A nanobody against bacterial ribosomal protein bL21

The starting design was a nanobody that lay across the strands of its target, the bacterial large ribosomal subunit protein bL21, mainly through CDR2 and CDR3.

Target sequence: MFAVLKTGGKQYKVAKNDTFAVEKLAAEPGETVQFNDILMLGGDAVTVGVPFVADAAVQAEVVDQFKGPKTISYKKRRRKHSSQRKKGHRQQLTMVRVTEILASGAGKSGVKAAIGAGSAPAAAE

Starting nanobody: QVQLQESGGGLVQPGGSLRLSCAASGDDIEYYNMGWYRQAPGHQRELVAVKIGDDYEPYTESVKGRFTISRDNARKMVYLQMNSLKPEDTAVYYCNARDSYDYNFGPGSYGYWGQGTQVTVSS

Predicted complex (target, then binder):
Amino acid sequence: MFAVLKTGGKQYKVAKNDTFAVEKLAAEPGETVQFNDILMLGGDAVTVGVPFVADAAVQAEVVDQFKGPKTISYKKRRRKHSSQRKKGHRQQLTMVRVTEILASGAGKSGVKAAIGAGSAPAAAE
Amino acid sequence: QVQLQESGGGLVQPGGSLRLSCAASGDDIEYYNMGWYRQAPGHQRELVAVKIGDDYEPYTESVKGRFTISRDNARKMVYLQMNSLKPEDTAVYYCNARDSYDYNFGPGSYGYWGQGTQVTVSS
Repeated sequence: MFAVLKTGGKQYKVAKNDTFAVEKLAAEPGETVQFNDILMLGGDAVTVGVPFVADAAVQAEVVDQFKGPKTISYKKRRRKHSSQRKKGHRQQLTMVRVTEILASGAGKSGVKAAIGAGSAPAAAE
Repeated sequence: QVQLQESGGGLVQPGGSLRLSCAASGDDIEYYNMGWYRQAPGHQRELVAVKIGDDYEPYTESVKGRFTISRDNARKMVYLQMNSLKPEDTAVYYCNARDSYDYNFGPGSYGYWGQGTQVTVSS
């Protein structure tokens, strides 16, 4: 069984035990979080959400918090100027591993929602 | 586009070491997340390690502390140093290149794959 989830404005097709990274979550390594915005479930049967599959979730264990490689923005260079200074921006990311895919029971699982770090209160518990 | 060719597999006794190499041709590999996967008989292909940029190398739990991924962008090479090998490490090992924007490391048909190199750990 696989699921397509939406988080951080992106979609991810995942199966149990898959490892993937999303925009930084307000969670610590070792915690289990739940992605509740499930666009579809696939496998033996297909369930498509309108827009999300009710009471479905992907549960994942947080593996690590990390920064992606530095990016270089070239978008404005060719339009306005022949040169620009490189940006040293590194995307903040959370690596997770899928532990379960729930076709139902998400509301009673007791597992906290995966919340983006930009949407969470500033103080850590 | 990138084409990948693995080498360095073979037969080794438990506790031994092997170093796998992955030679890339085509695009520069600095624009890819480079990884190693493995597939044992009767099992799905699984992620072993991935090299994200220069300073982050997540490993599957069963190989942490024993395996080390590295890369040489100038030579277009990726390596997997495998120490303290165990019979459960027996598998075909695959090199993979995924777009640097692709942080989904599931074992599907994403990105570019080599043909694989067999590693066998037995007495």

In CDR3, Tyr103 and Phe105 paired backbone to backbone with target Ala21 and Thr19, while Asn104 reached target Lys13 and Phe20. In CDR2, Ile52 and Tyr56 rested on target Phe66, Tyr56 hydrogen-bonded to target Asp64, and Asp55 formed a salt bridge with target Arg90. Framework Leu47 lay against target Thr19.

All structures and binding outcomes here came from computation rather than experiment. Every substitution was in the nanobody, and numbering runs sequentially along each chain, not by an antibody scheme. Each mutant was compared with the incumbent, the best design up to that point.

1. Tyrosine 56 to arginine, phenylalanine 105 to leucine and glycine 106 to leucine together greatly reduced predicted binding. The mutant could not be placed reliably on the target. Two rings that had covered target Phe66 and Met95 were removed at once, so their contributions could not be separated.

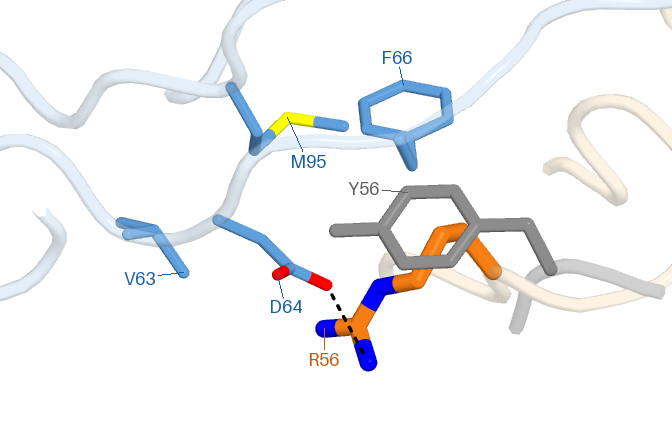
Tyrosine 56 to arginine near target Asp64, Phe66 and Met95, with the old side chain gray, the new one orange and target residues blue. Only one of the repeated predictions is pictured each time, with dashes for its possible hydrogen bonds; the description keeps to bonds found in a majority of the models.

2. Tyrosine 56 to phenylalanine ranked far lower. No dependable binding mode emerged. Phenylalanine keeps the ring but lacks the hydroxyl, which suggested that the hydrogen bond to target Asp64 mattered.

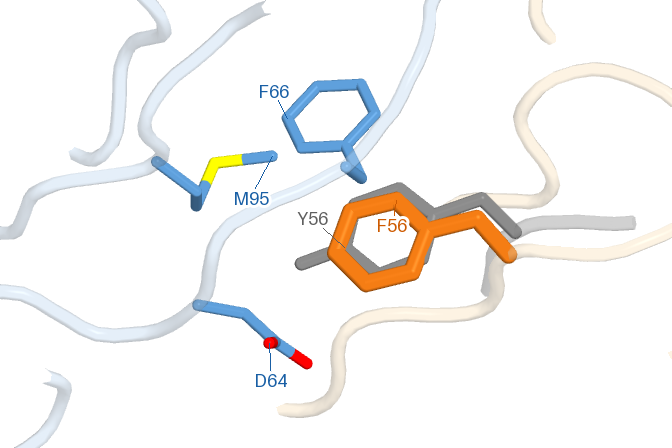
Tyrosine 56 to phenylalanine, with target Asp64, Phe66 and Met95.

3. With tyrosine 56 to tryptophan, predicted affinity fell sharply. The modelled complex was uncertain. Tryptophan can both stack and donate a hydrogen bond, but its larger ring may have suited target Asp64 and Phe66 less well.

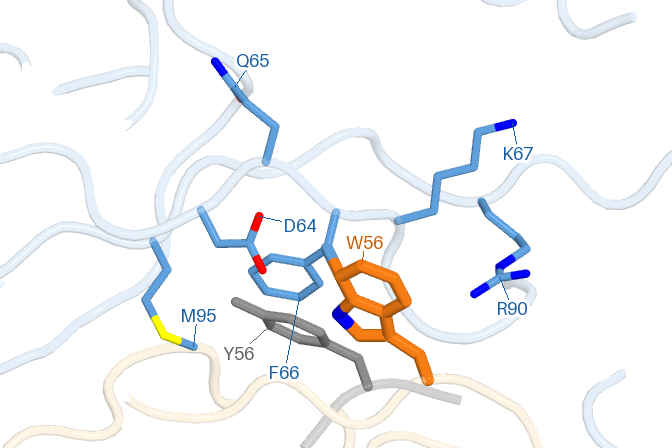
Tyrosine 56 to tryptophan among target Asp64, Phe66, Arg90 and Met95.

4. Tyrosine 56 to arginine, alone this time, gave a much poorer predicted binder. Its position on the target was unresolved. A positive charge near target Asp64 apparently could not replace tyrosine's combination of ring and hydroxyl.

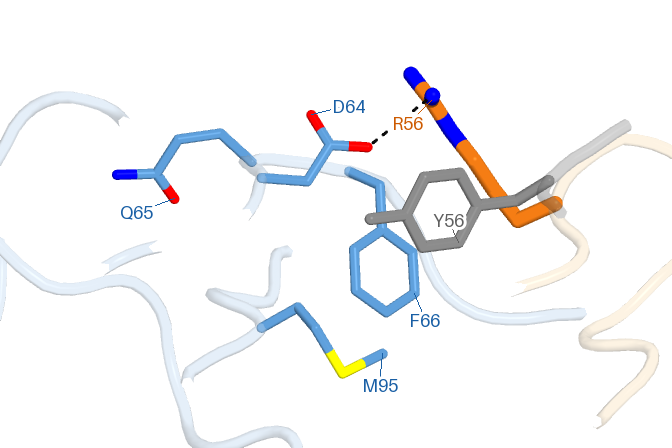
Tyrosine 56 to arginine beside target Asp64, Gln65, Phe66 and Met95.

5. Proline 107 to glutamine left predicted binding essentially unchanged. Proline had only grazed target Asp18, whereas glutamine lay against target Lys13 and hydrogen-bonded to its backbone. Binder Gly106 also gained a backbone bond to target Thr19. These extra contacts brought no clear benefit, and the substitution was not retained.

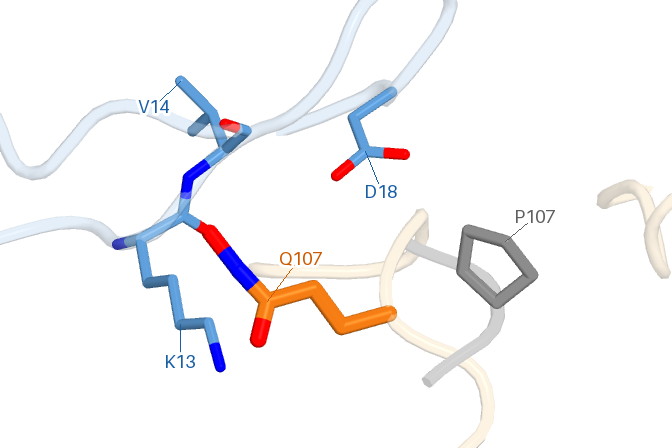
Proline 107 to glutamine near target Lys13, Val14 and Asp18, with the old binder overlaid on the new pose.

6. Serine 109 to aspartate reduced predicted binding. Neither residue made lasting contact with the target, so the contacts did not explain the loss.

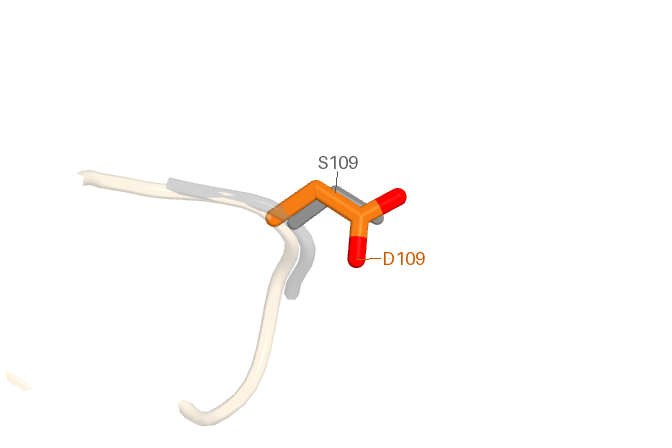
Serine 109 to aspartate, with no target residue close enough to draw.

7. A mutant combining isoleucine 52 to valine, asparagine 104 to threonine and tyrosine 110 to phenylalanine ranked far below the incumbent. It gave no trustworthy complex. Ile52 had touched target Phe66 and Asn104 had bonded to the backbone of target Lys13, while Tyr110 had no steady partner. Disturbing either contact could have contributed.

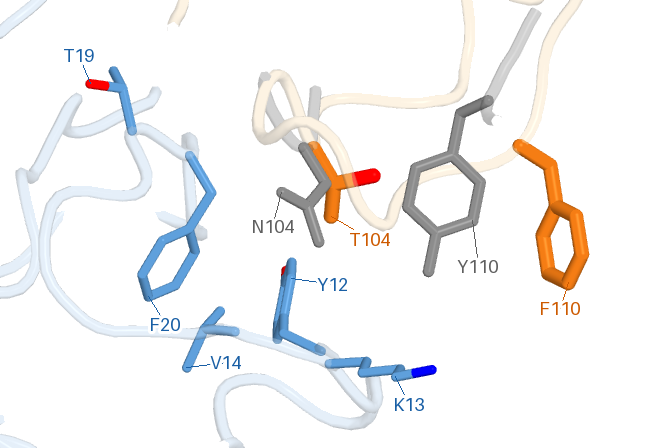
Asparagine 104 to threonine and tyrosine 110 to phenylalanine, with target Tyr12, Lys13 and Phe20.

8. Changing phenylalanine 105 to histidine made predicted affinity fall steeply. The nanobody no longer had a well-defined placement. Histidine could in principle keep the backbone bond to target Thr19, so the likelier problem was a smaller, more polar ring against target Thr19 and Met95.

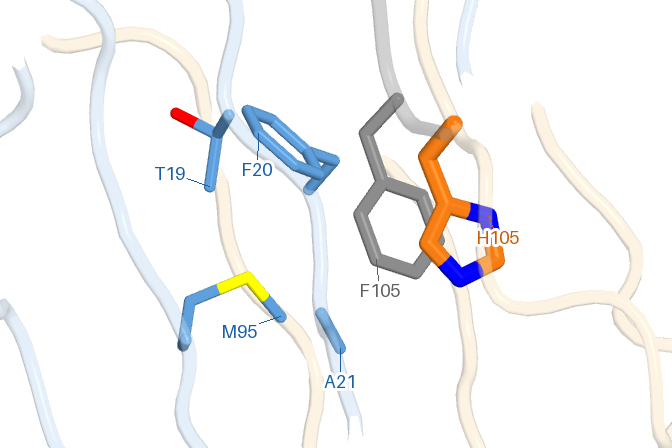
Phenylalanine 105 to histidine beside target Thr19, Phe20, Ala21 and Met95.

9. Asparagine 104 to alanine produced a poorer predicted binder. The hydrogen bond to the backbone of target Lys13 disappeared, and the short methyl group scarcely reached target Phe20. Both losses plausibly contributed.

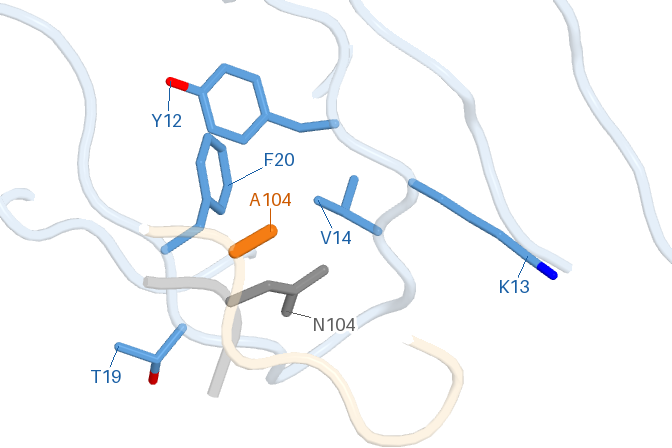
Asparagine 104 to alanine near target Tyr12, Lys13 and Phe20.

10. When tyrosine 56 to phenylalanine was joined by proline 58 to valine and tyrosine 103 to aspartate, predicted binding was greatly reduced. No reliable interface was obtained. Pro58 had been marginal, but aspartate put a charge where a ring had met the nonpolar target Ala21 and Leu93. Its cost remained unknown, since the substitution at 56 had caused a large loss alone.

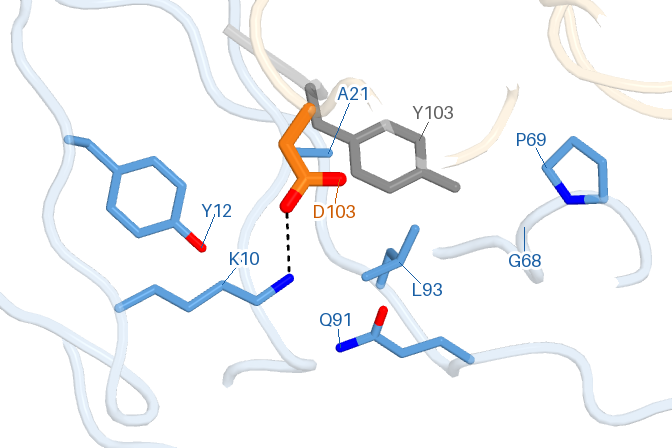
Tyrosine 103 to aspartate among target Tyr12, Ala21, Gln91 and Leu93.

11. Serine 100 to glutamine improved predicted binding. Serine had made no persistent contact, while the longer glutamine reached Pro69 in a target loop, perhaps usefully extending the interface beyond the strands. This mutant became the incumbent.

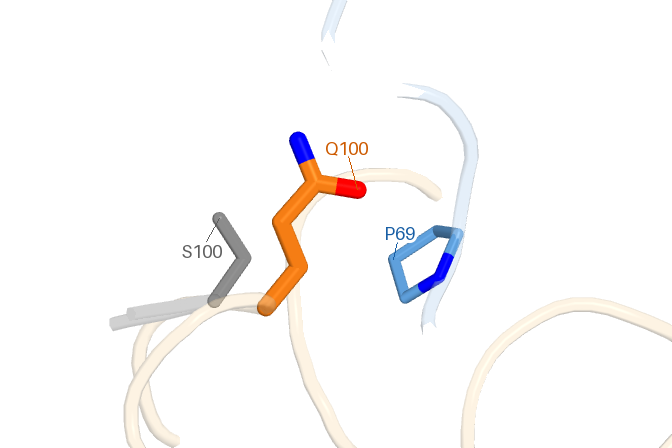
Serine 100 to glutamine beside target Pro69.

12. Isoleucine 52 to serine, tyrosine 101 to phenylalanine and phenylalanine 105 to serine together ranked far lower. The mutant's placement was doubtful. In the incumbent, Tyr101 had leaned on target Pro69 and hydrogen-bonded to the backbone of target Lys70. Its hydroxyl was now gone, as was the hydrophobic bulk over target Phe66 and Met95, and any of these losses may have mattered.

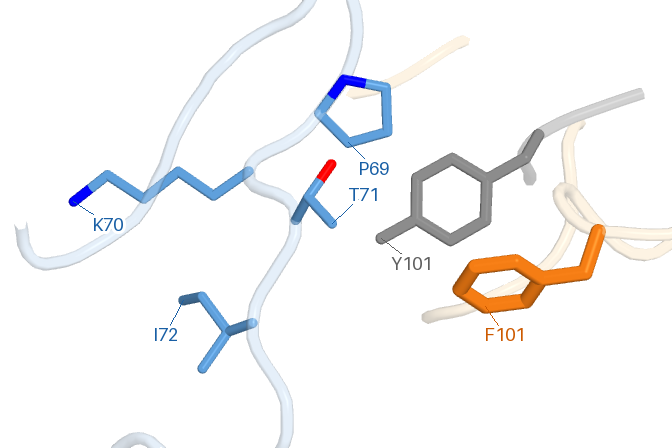
Tyrosine 101 to phenylalanine near target Pro69, Lys70 and Thr71, with the mutant overlaid on the earlier design's pose.

13. With tyrosine 31 to glycine, asparagine 104 to glycine and glycine 106 to aspartate, predicted affinity fell a long way. The new contacts could not be established. Tyr31 had lacked a steady partner, but glycine at 104 removed the side chain that met target Lys13 and Phe20. Aspartate at 106 may also have been repelled by nearby target Asp18.

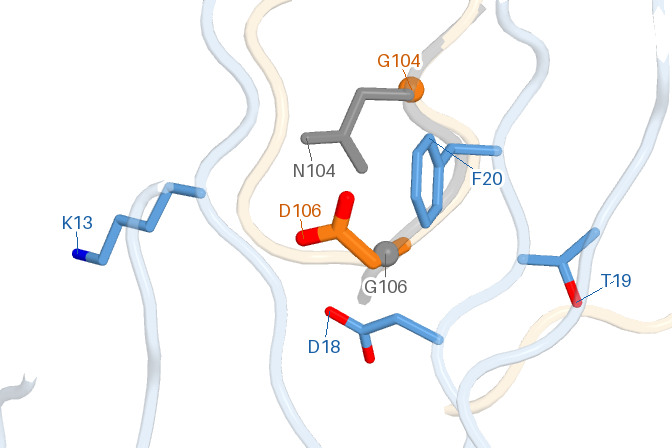
Asparagine 104 to glycine and glycine 106 to aspartate, with target Lys13, Asp18, Thr19 and Phe20.

14. Asparagine 104 to valine ranked lower. Valine stayed against target Phe20, but its side chain could not hydrogen-bond to target Lys13, and binder Gln100 lost touch with target Pro69. As with alanine, the missing bond was a plausible cost.

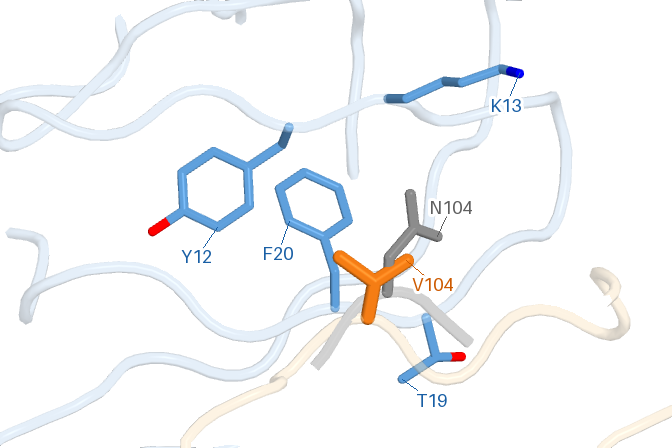
Asparagine 104 to valine near target Tyr12, Lys13, Thr19 and Phe20.

15. After proline 58 to serine, predicted affinity rose. Proline had brushed target Met95, and serine only brushed target Val63 and Met95, while the contact between binder Gln100 and target Pro69 was lost. The contacts did not account for the gain, although removing proline may have relaxed the CDR2 backbone. Ser58 was carried forward with Gln100.

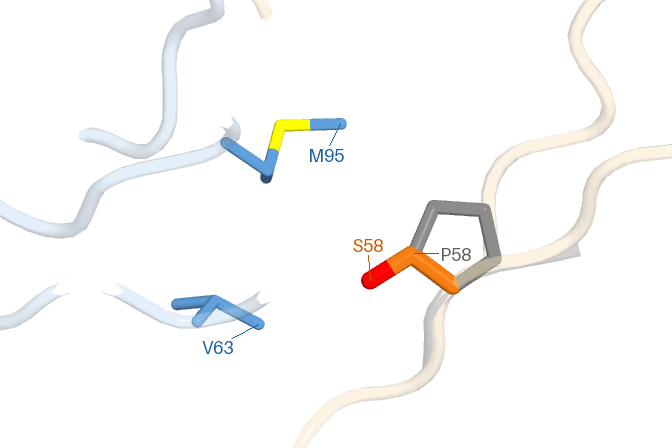
Proline 58 to serine beside target Val63 and Met95.

16. Asparagine 104 to valine, serine 109 to glycine and glycine 111 to serine together made a better predicted binder. Val104 gave up the bond to target Lys13 but nestled against both target Tyr12 and Phe20. Positions 109 and 111 had no stable target contacts before or after. Because valine alone had ranked lower, these substitutions or the inherited Ser58 may have helped CDR3 accommodate it. All three entered the incumbent.

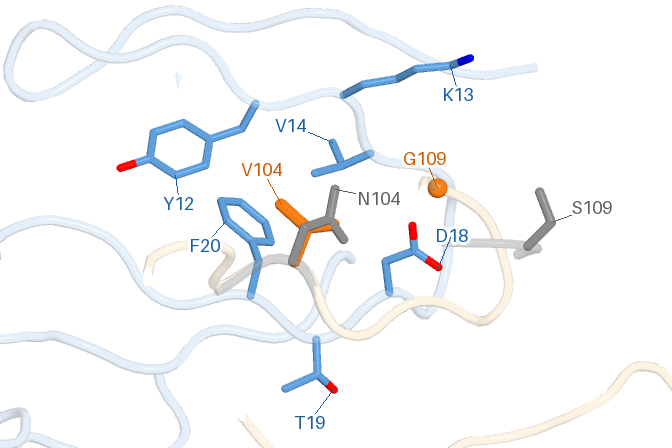
Asparagine 104 to valine and serine 109 to glycine, with target Tyr12, Lys13 and Phe20.

17. Combining tyrosine 31 to lysine, tyrosine 56 to tryptophan and tyrosine 101 to phenylalanine strongly reduced predicted binding. Tyr31 and Tyr101 had by now settled against target Tyr74 and Thr71, respectively, and both contacts vanished. Trp56 kept a hydrogen bond to target Asp64 and touched target Phe66 and Met95. The lost loop contacts may have been responsible, but tryptophan had also ranked far lower alone.

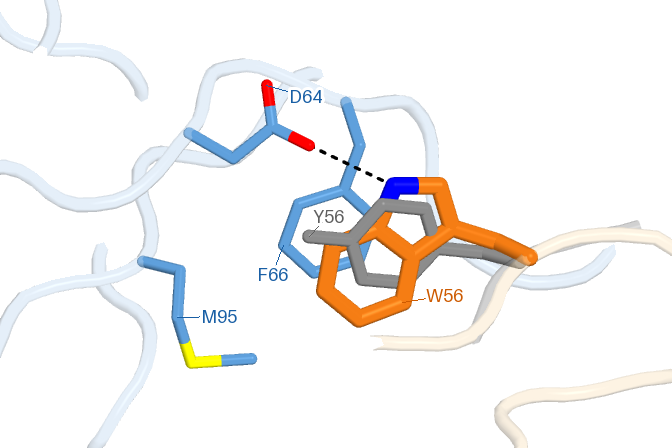
Tyrosine 56 to tryptophan, with target Asp64, Phe66 and Met95.

18. The mutant carrying tyrosine 31 to phenylalanine, glycine 53 to phenylalanine and tyrosine 56 to isoleucine ranked much lower. It found no convincing position on the target. Isoleucine offered neither a ring for target Phe66 nor a donor for target Asp64, and a bulky residue at 53 may have crowded target Pro69. The effect on the contact between binder position 31 and target Tyr74 was unknown.

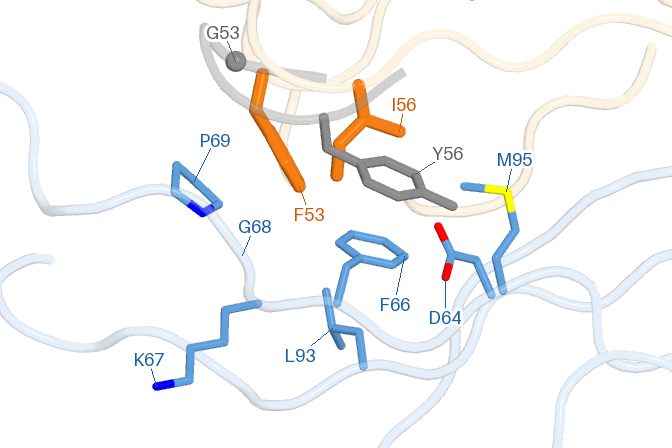
Tyrosine 56 to isoleucine and glycine 53 to phenylalanine near target Asp64, Phe66 and Pro69.

Mutant 16 was the best design overall, ranking far higher than the start with a confidently predicted interface. It carried proline 58 to serine, serine 100 to glutamine, asparagine 104 to valine, serine 109 to glycine and glycine 111 to serine.

Final nanobody: QVQLQESGGGLVQPGGSLRLSCAASGDDIEYYNMGWYRQAPGHQRELVAVKIGDDYESYTESVKGRFTISRDNARKMVYLQMNSLKPEDTAVYYCNARDQYDYVFGPGGYSYWGQGTQVTVSS

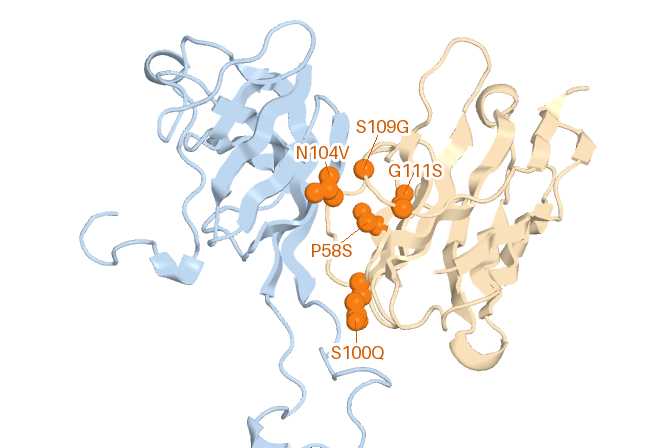
The whole final complex, with the target pale blue, the binder pale orange and side chains that differ from the start as orange spheres.

Against this target, the predictions favored a CDR3 that paired its backbone with target Thr19 and Ala21 and covered the nonpolar surface nearby, with binder Tyr103 on target Leu93 and binder Phe105 on target Met95. Position 104 suited either asparagine bonding to target Lys13 or, in the final background, valine against target Tyr12 and Phe20. In CDR2, the clearest preference was for tyrosine at 56, meeting target Asp64 and Phe66. Hydrophobic Ile52 and the tyrosines at 31 and 101 added packing, though none was varied alone, while Leu47 and the Asp55 salt bridge to target Arg90 persisted untested.

The predictions disfavored replacing Tyr56, even with another aromatic residue, as well as histidine at 105, alanine at 104 and aspartate at 109. The gains traceable to single substitutions, Gln100 and Ser58, came at the margins of the interface and left its aromatic core intact.